An antibody Fv against a putative signal transducing protein

The surface our binder covers is a patch of strands, flanked by loops and acidic stretches of helix, on a putative signal transducing protein from an uncultured Draconibacterium species.

The target sequence: MNRLVKLVSFDSVMDIKFNLLKDMLDEAGIAYISNNENMRAVKPALSMMPSNLLIDVLVYEENLDEALTILKSID

The starting Fv: VH: EVQLVESGGDLVKPGGSLKLSCAASGFTVSRYYMSWVRQTPDKRLEWVATITNPNGKTYYPDSVKGRFTISRDNAKNTLYLQMSSLKSEDSAMYYCAREDKTNLSSLDYWGQGTLVTVSA VL: DIVMTQSPSSLTVTAGEKVTMSCTSSQSLQDEEYGYIFLTWYQQKPGQPPKVLIYWASIRASGVPDRFTGSGSGTDFTLTISSVQAEDLAVYYCQNTFSQPYTFGGGTKLELK

Backbone model:
Amino acid sequence: MNRLVKLVSFDSVMDIKFNLLKDMLDEAGIAYISNNENMRAVKPALSMMPSNLLIDVLVYEENLDEALTILKSID
Amino acid sequence: EVQLVESGGDLVKPGGSLKLSCAASGFTVSRYYMSWVRQTPDKRLEWVATITNPNGKTYYPDSVKGRFTISRDNAKNTLYLQMSSLKSEDSAMYYCAREDKTNLSSLDYWGQGTLVTVSA
Amino acid sequence: DIVMTQSPSSLTVTAGEKVTMSCTSSQSLQDEEYGYIFLTWYQQKPGQPPKVLIYWASIRASGVPDRFTGSGSGTDFTLTISSVQAEDLAVYYCQNTFSQPYTFGGGTKLELK
Repeated sequence: MNRLVKLVSFDSVMDIKFNLLKDMLDEAGIAYISNNENMRAVKPALSMMPSNLLIDVLVYEENLDEALTILKSID
Repeated sequence: EVQLVESGGDLVKPGGSLKLSCAASGFTVSRYYMSWVRQTPDKRLEWVATITNPNGKTYYPDSVKGRFTISRDNAKNTLYLQMSSLKSEDSAMYYCAREDKTNLSSLDYWGQGTLVTVSA
Repeated sequence: DIVMTQSPSSLTVTAGEKVTMSCTSSQSLQDEEYGYIFLTWYQQKPGQPPKVLIYWASIRASGVPDRFTGSGSGTDFTLTISSVQAEDLAVYYCQNTFSQPYTFGGGTKLELK
């Protein structure tokens, strides 16, 4: 079953690691959604809640191991 | 411009085999989830295969599992569907399609399809 | 498998009328933790492949006119065309994109008088 799982959270869209991760996932062709970047348009109630303090990067479960390897390479 | 062009559809007998191709241009196939979807003569749509990136994991519904194999050739930017043990219910228009990686929910580009007919 | 049921199977309407069609799923298509709804609507015009209209139940794909509105949550979804135009002659499909197998509804055929 293909489900989204959380890879990592960030507290700012300006975080250099967040932007580098997106670039590296794109280069690897690993699909992701950035929860708080996208959800404000889809669910207005979420845009009004404090939960938008974190940016959750979600990937398909089958790509989690490769995505984690990429995430560790940024540290 | 993104384009997907299927080929290889044919008339085959039950139990036969066929390999479909999908030539892609305007994007790199290996950077997207790619799928085959078929439309039967009664116009029902059925998902039949997905190949993932980067590792090329493959997924199938039970109706075709063990008989169909999705694959890709990155050098040719081409997706394939190898079909074996074909049955009359496999008769359909076969589309290749690309998954939209910004929403993870839609197939944003489809080819025009290639027709497979399985008949005695 | 998640069963997708569309109704009605066909509609015949006059241009300018409002059209509503239904899609129901045998299981929720909503991710409980993050709230995404993995329901996609496609339009298939005669002689063409399907084209995405709506993703995440309610978000219009790029280039889709404002007259198309998707709504619903959980298991009950609706596609509405506020003022049907001649170019809307098509079959409309919903698809479960929540879990494999990624099943489609049987379609709603829209015809104009």

Binder residues carry HC or LC, for heavy or light chain, and unprefixed residues are the target's. Numbering is sequential along each chain, not an antibody scheme. Every structure here, and every effect of a swap, comes from computation rather than measurement.

At the start, the heavy chain reaches D26, E27, G29, Y60, E62 and N63, while light-chain aromatics lie against L4, I33, N35 and L58.

1. We begin with HC N55A, HC L104S and LC Y102R. HC N55 grazes E66, HC L104 rests on Y32, I33 and Y60, and LC Y102 hydrogen-bonds to N2. This candidate is predicted to engage the target less tightly than the starting design, which we keep. No reliable pose emerges. Putting a small, polar serine against that nonpolar patch is one plausible cause.

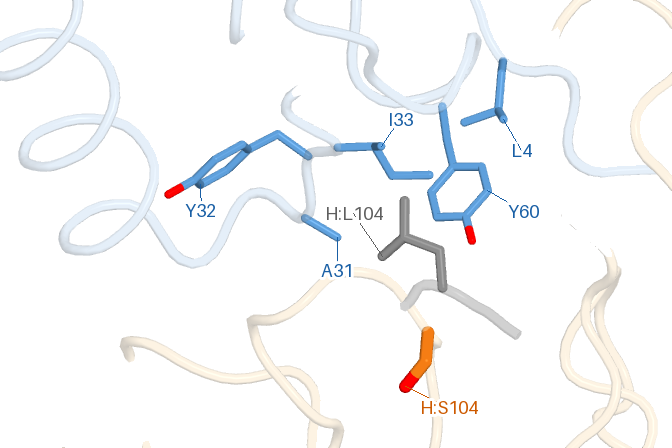
HC L104S beside target L4, Y32, I33 and Y60, with the old side chain gray, the new one orange and target residues blue. Dashes in these pictures mark polar contacts in a single prediction; some don't hold up in repeat predictions, and the text doesn't count them.

2. Next come HC P54R, HC N55E and LC Q30L. The proline leans on I30, the asparagine skims E66, and the glutamine has no steady partner. Predicted affinity is diminished versus the best design so far, and the binder's placement is uncertain. Losing proline's rigidity could matter, as could bringing an acid near E66.

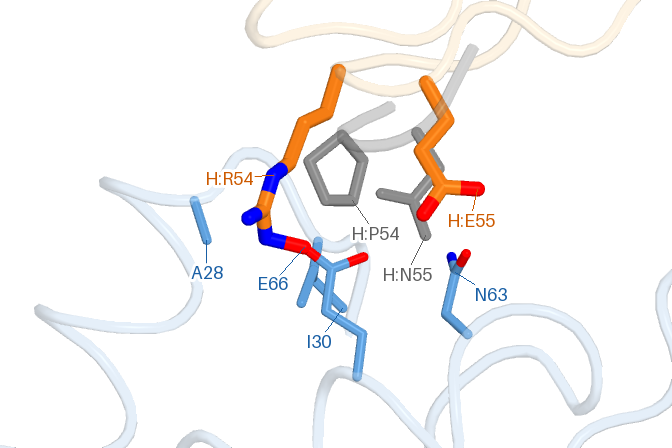
HC P54R and HC N55E with target A28, I30, N63 and E66.

3. This candidate combines HC Y33T, HC N53M and LC Y36L. HC Y33 hydrogen-bonds to E62 and N63, HC N53 bonds to the G29 backbone, and LC Y36 spreads over I33, N35, N38, M39 and L58. Binding-wise, the modelled variant is impaired, with no dependable pose. Three hydrogen-bonding side chains change together, so we cannot single one out.

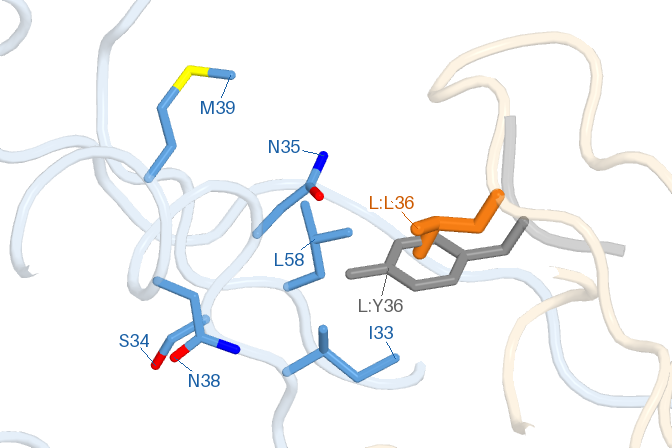
LC Y36L with target I33, N35, N38, M39 and L58.

4. Now take HC N55K, LC Y34F and LC W56F. HC N55 lies just at E66, LC Y34 covers D56 and L58, and LC W56 meets I33, N38 and V42. If these swaps are made, predicted binding is comparable, so the starting design stays. The lysine bonds to the E62 backbone, LC F34 settles on L4, V5, K6 and L58, and LC F56 only brushes I33. Gains and losses may cancel.

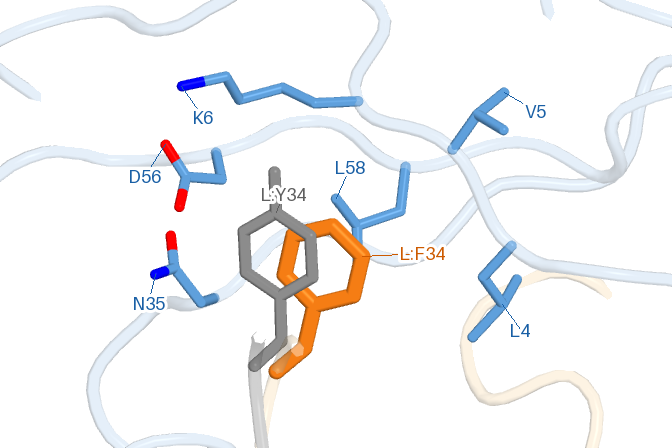
LC Y34F with target L4, V5, K6, D56 and L58.

5. Two tyrosines change in HC Y33D and LC Y34L. The first lies against Y60 and E62, the second against D56 and L58. All told, the variant is expected to bind more weakly, and its pose is unresolved. Both rings are gone, and the aspartate would put negative charge near E62, a likely source of repulsion.

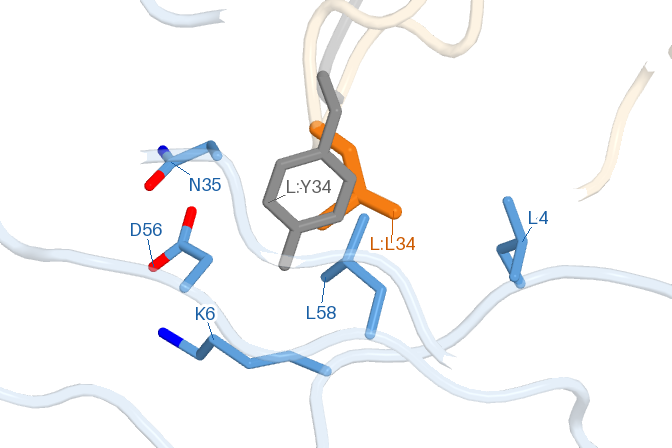
LC Y34L with target L4, K6, D56 and L58.

6. Consider HC Y59K with HC K101R. The tyrosine only skirts N2 and E62, and the lysine skirts A31 and Y32. Relative to the best design so far, the pair makes the predicted interaction stronger, and we carry both forward. HC K59 forms a salt bridge with E62, while HC R101 lies against G29 and A31. Either firmer contact could account for the gain.

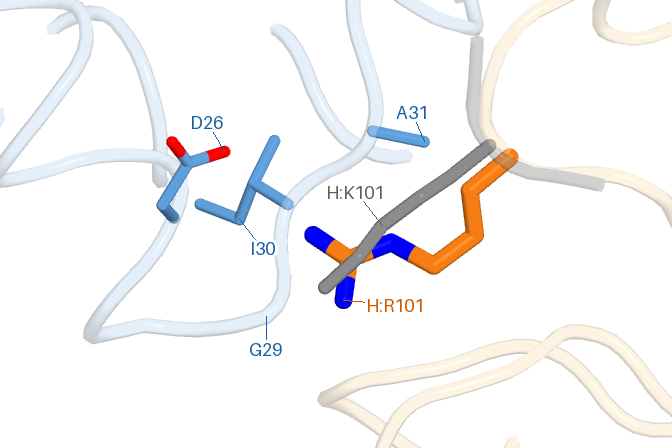
HC K101R with target D26, G29, I30 and A31.

7. We turn to LC E32G and LC Y102F. The glutamate has no lasting contact, and the tyrosine now sits against R3. The binder bearing both is predicted to hold the target about as tightly as the best design so far, and neither is adopted. Neither new residue keeps steady contact, suggesting that the tyrosine's touch on R3 adds little in this pose.

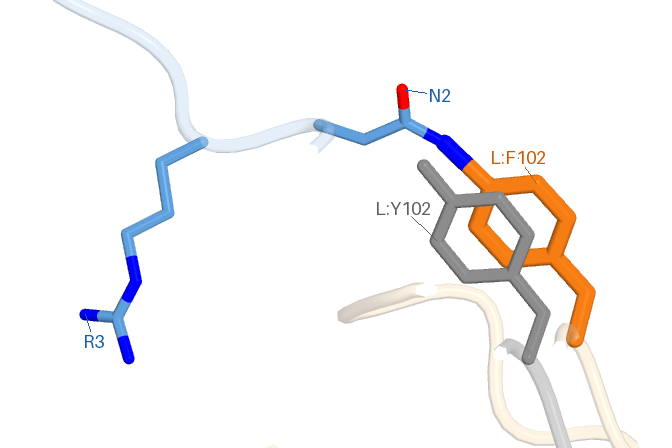
LC Y102F with target N2 and R3.

8. Here we have HC K57Y, HC L104I and LC E33F. HC K57 brushes E62, HC L104 nestles among L4, A31, Y32, I33 and Y60, and LC E33 has no regular partner. Computed affinity is greatly diminished. Neither new aromatic finds a steady contact, and the isoleucine keeps the patch except for L4. Its different branching or the lost charge near E62 may matter, but these modest changes hardly explain so large a drop.

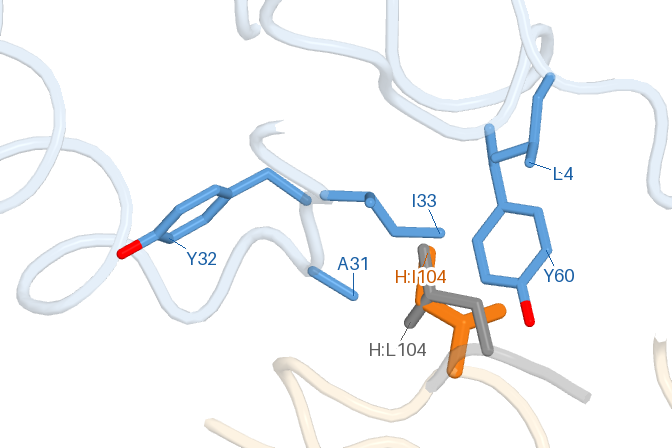
HC L104I with target L4, A31, Y32, I33 and Y60.

9. HC Y33R comes alone, replacing the ring that rests on Y60 and hydrogen-bonds to E62 and N63. In the prediction, binding is severely impaired, and no trustworthy pose remains. This time we can blame one swap. Positive charge near E62 is apparently not enough. With threonine and aspartate also appearing in weaker candidates, the site seems to need tyrosine's flat ring and well-placed hydroxyl.

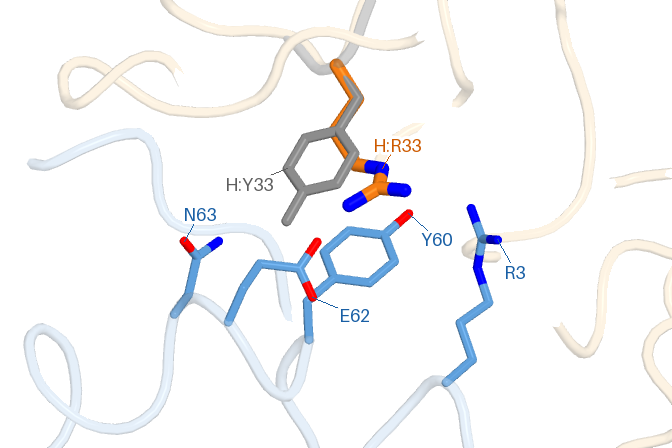
HC Y33R, laid onto the earlier design's pose, with target R3, Y60, E62 and N63.

10. Next are HC R101K and LC Y102V, where the arginine contacts G29 and A31 and the tyrosine contacts R3. With these made, predicted binding is poorer. The pose shifts: the lysine keeps A31 and bonds backbone to backbone with Y32, the valine has no steady partner, and HC R31 loses its bond to E27. Arginine may suit HC 101 better, though the valine clouds the comparison.

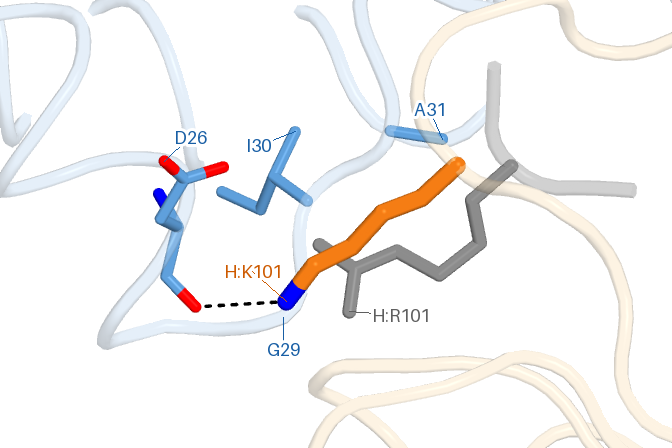
HC R101K with target D26, G29, I30 and A31.

11. This candidate carries HC T52R, LC E32D and LC E33I. The threonine just reaches E62, and neither glutamate holds the target. Altogether, it is predicted to bind far more weakly. The arginine gains a salt bridge to E62 and a hydrogen bond to N63, but HC Y33 loses its bond to E62, and HC R31 loses those to the D26 and E27 backbones. The bulky newcomer may be displacing more useful contacts.

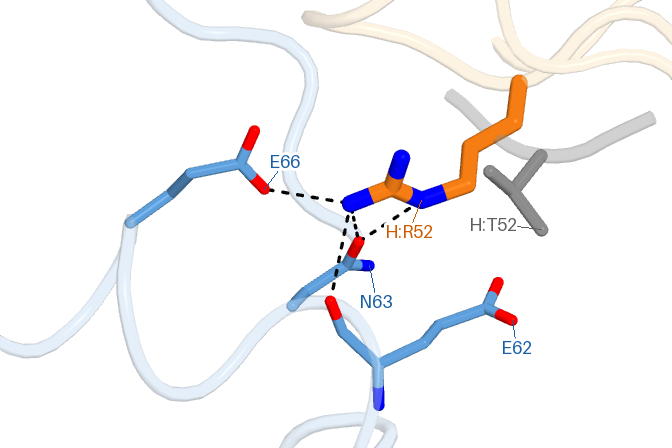
HC T52R with target E62, N63 and E66.

12. Now HC P54R is paired with LC E33D. The proline rests on I30, while the glutamate makes no steady contact. Against the best design so far, the modelled interaction is much weaker, and the binder cannot be placed with confidence. The light-chain swap is conservative, so suspicion falls on replacing the proline, as in the second candidate.

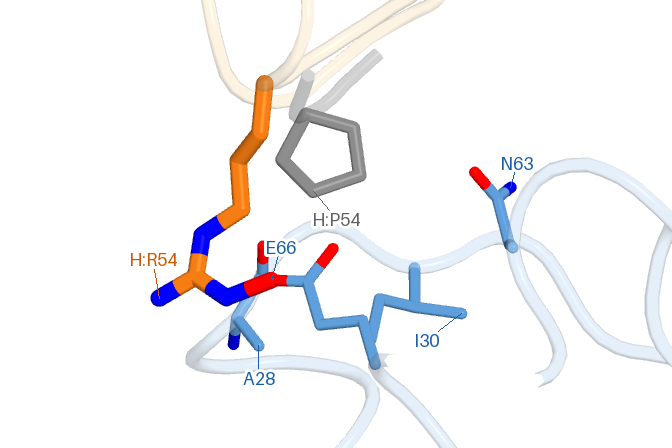
HC P54R with target A28, I30, N63 and E66.

13. Take HC K57R, HC K59Y and HC N103P. HC K57 grazes E62, HC K59 forms a salt bridge with it, and HC N103 grazes I33. This binder is expected to engage the target more tightly, and becomes the best design so far. In a shifted pose, the proline fits against L4, A31, Y32, I33 and Y60, and HC L104 moves toward R3. HC R57 bonds to the E62 backbone, the HC 59 salt bridge is gone, and LC Y34 gains a bond to D56. A rigid, nonpolar ring plausibly suits this patch, though the three swaps share the credit.

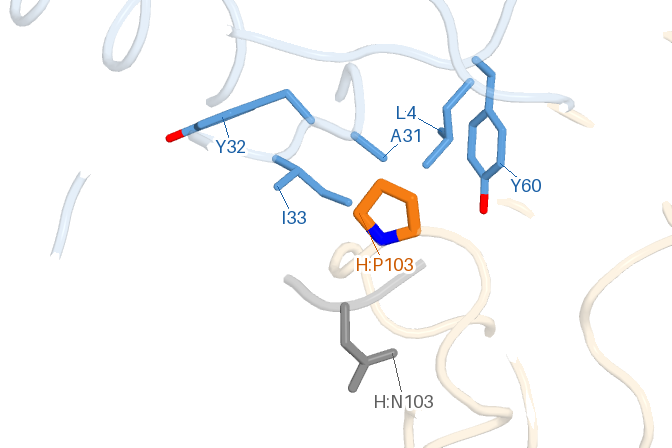
HC N103P, with the old binder laid onto the new pose, beside target L4, A31, Y32, I33 and Y60.

14. We move to HC N53D and HC N55S. HC N53 bonds to the G29 backbone and, through its own backbone, to N63; HC N55 now bonds to E66. Predicted affinity falls. Both replacements make only glancing contact, and those bonds vanish. Aspartate lacks asparagine's side-chain hydrogen-bond donor, and serine may be too short to reach E66.

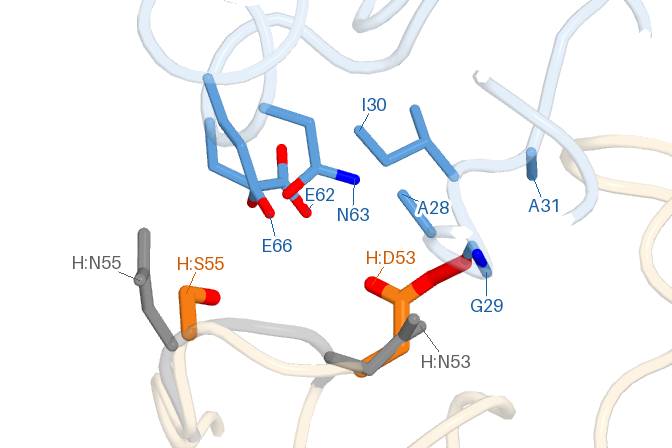
HC N53D and HC N55S with target G29, I30, N63 and E66.

15. Then come HC R101A, HC L104G and LC Y36R. HC R101 touches G29, HC L104 covers R3, L4 and Y60, and LC Y36 covers I33 and N35. Binding-wise, the computed variant is badly impaired. LC R36 still touches I33 and bonds to N35, but the alanine scarcely reaches the target, and the glycine keeps only the backbone bond to Y60. Lost packing in the third heavy-chain loop is a likely cause.

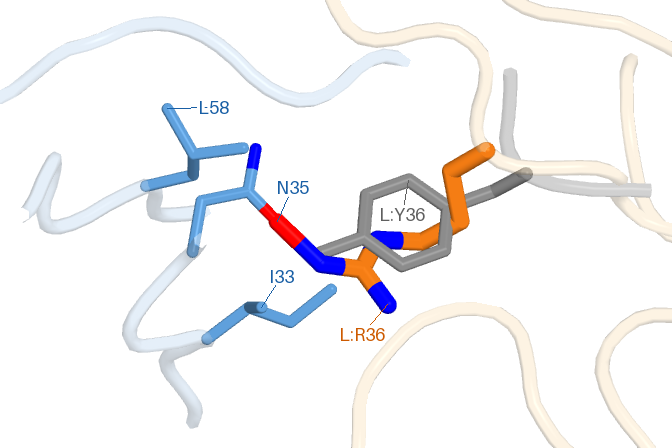
LC Y36R with target I33, N35 and L58.

16. Two prolines change in HC P54G and HC P103N. The first now lightly touches N63 and E66, while the second fills the patch around I33 and Y60. If both swaps are made, binding is expected to be far poorer. The pose moves, the glycine loses contact, and the asparagine merely brushes I33. New salt bridges from HC R31 to E27 and HC R57 to E62 apparently cannot offset looser loops and lost packing.

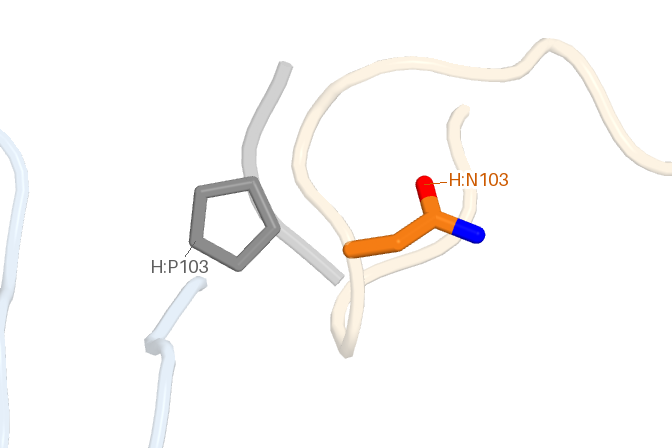
HC P103N, with the old binder laid onto the new pose and no target residue close enough to draw.

17. Consider HC P54L and LC F98W. The proline sits at the fringe of N63 and E66, the phenylalanine at the fringe of M1 and R3. All told, this variant is predicted to bind much more weakly. The leucine reaches A28 and E66, and the tryptophan only skims N2. Meanwhile, HC N53 loses its bond to N63, and LC Y34 its bond to D56. The proline may matter more for loop shape than for contact.

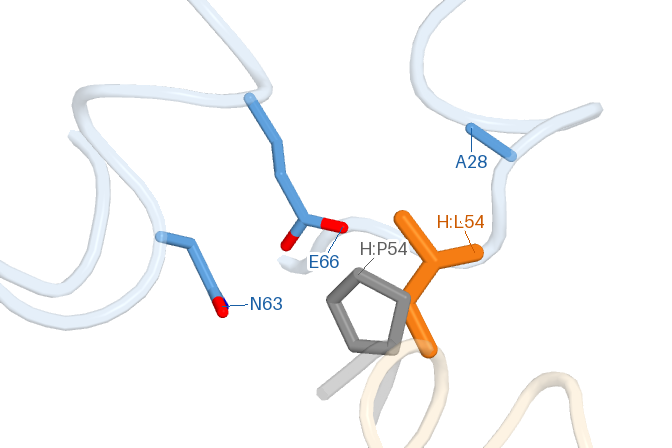
HC P54L with target A28, N63 and E66.

18. LC Q100R changes a single glutamine that only grazes R3. Relative to the best design so far, it makes the predicted interaction stronger, and we keep it. The arginine forms a salt bridge with E62, and LC F98 now rests on N2 and bonds to it through its backbone. These gains seem to outweigh having a like charge close to R3.

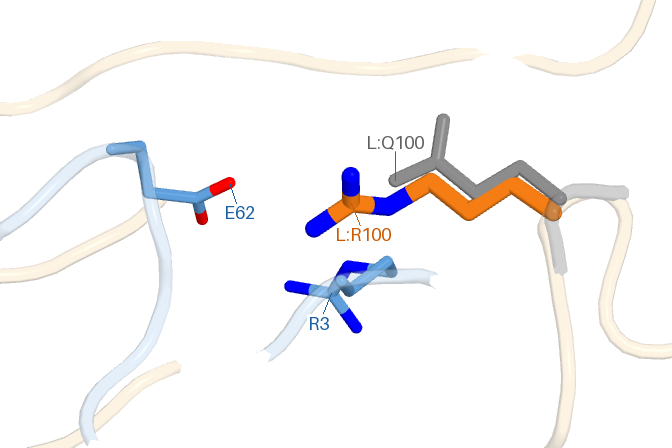
LC Q100R with target R3 and E62.

That last candidate is the best overall, carrying HC K57R, HC K101R, HC N103P and LC Q100R, with HC 59 back to tyrosine. Its interface is modelled with confidence, and it is predicted to bind far better than the start.

The final Fv: VH: EVQLVESGGDLVKPGGSLKLSCAASGFTVSRYYMSWVRQTPDKRLEWVATITNPNGRTYYPDSVKGRFTISRDNAKNTLYLQMSSLKSEDSAMYYCAREDRTPLSSLDYWGQGTLVTVSA VL: DIVMTQSPSSLTVTAGEKVTMSCTSSQSLQDEEYGYIFLTWYQQKPGQPPKVLIYWASIRASGVPDRFTGSGSGTDFTLTISSVQAEDLAVYYCQNTFSRPYTFGGGTKLELK

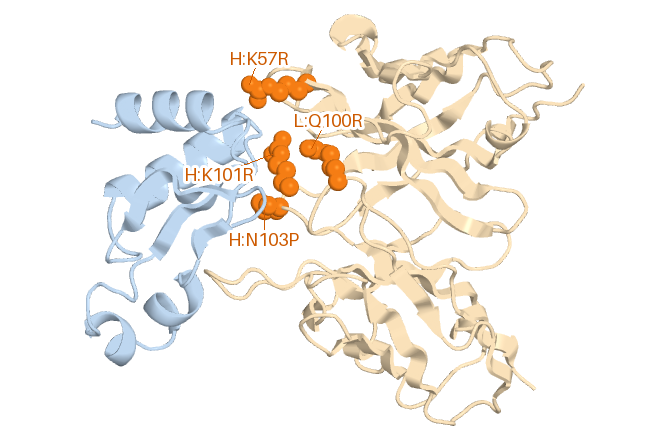
The final complex, with the target pale blue, the binder pale orange and side chains that differ from the start as orange spheres.

So what does this target want? The predictions favor nonpolar packing on the patch formed by L4, A31, Y32, I33 and Y60, supplied by proline at HC 103 and leucine at HC 104. They favor tyrosine at HC 33, bonding to E62 and N63, with arginines at LC 100 and HC 57 also meeting E62. Of these, only HC 33 and LC 100 are tested by single swaps.

Around that core, the favored design has proline at HC 54, hydrogen-bonding asparagines at HC 53 and HC 55, and arginines at HC 31 and HC 101 along the stretch from D26 to G29. Tyrosines at LC 34 and LC 36 cover the strands and bond to D56 and N35.

The predictions argue against shrinking HC L104, replacing HC Y33 or the two interface prolines, and adding acids near E62 and E66. Positive charge appears to help only where it fits: a new salt bridge is a poor trade when it comes at the expense of established packing and hydrogen bonds.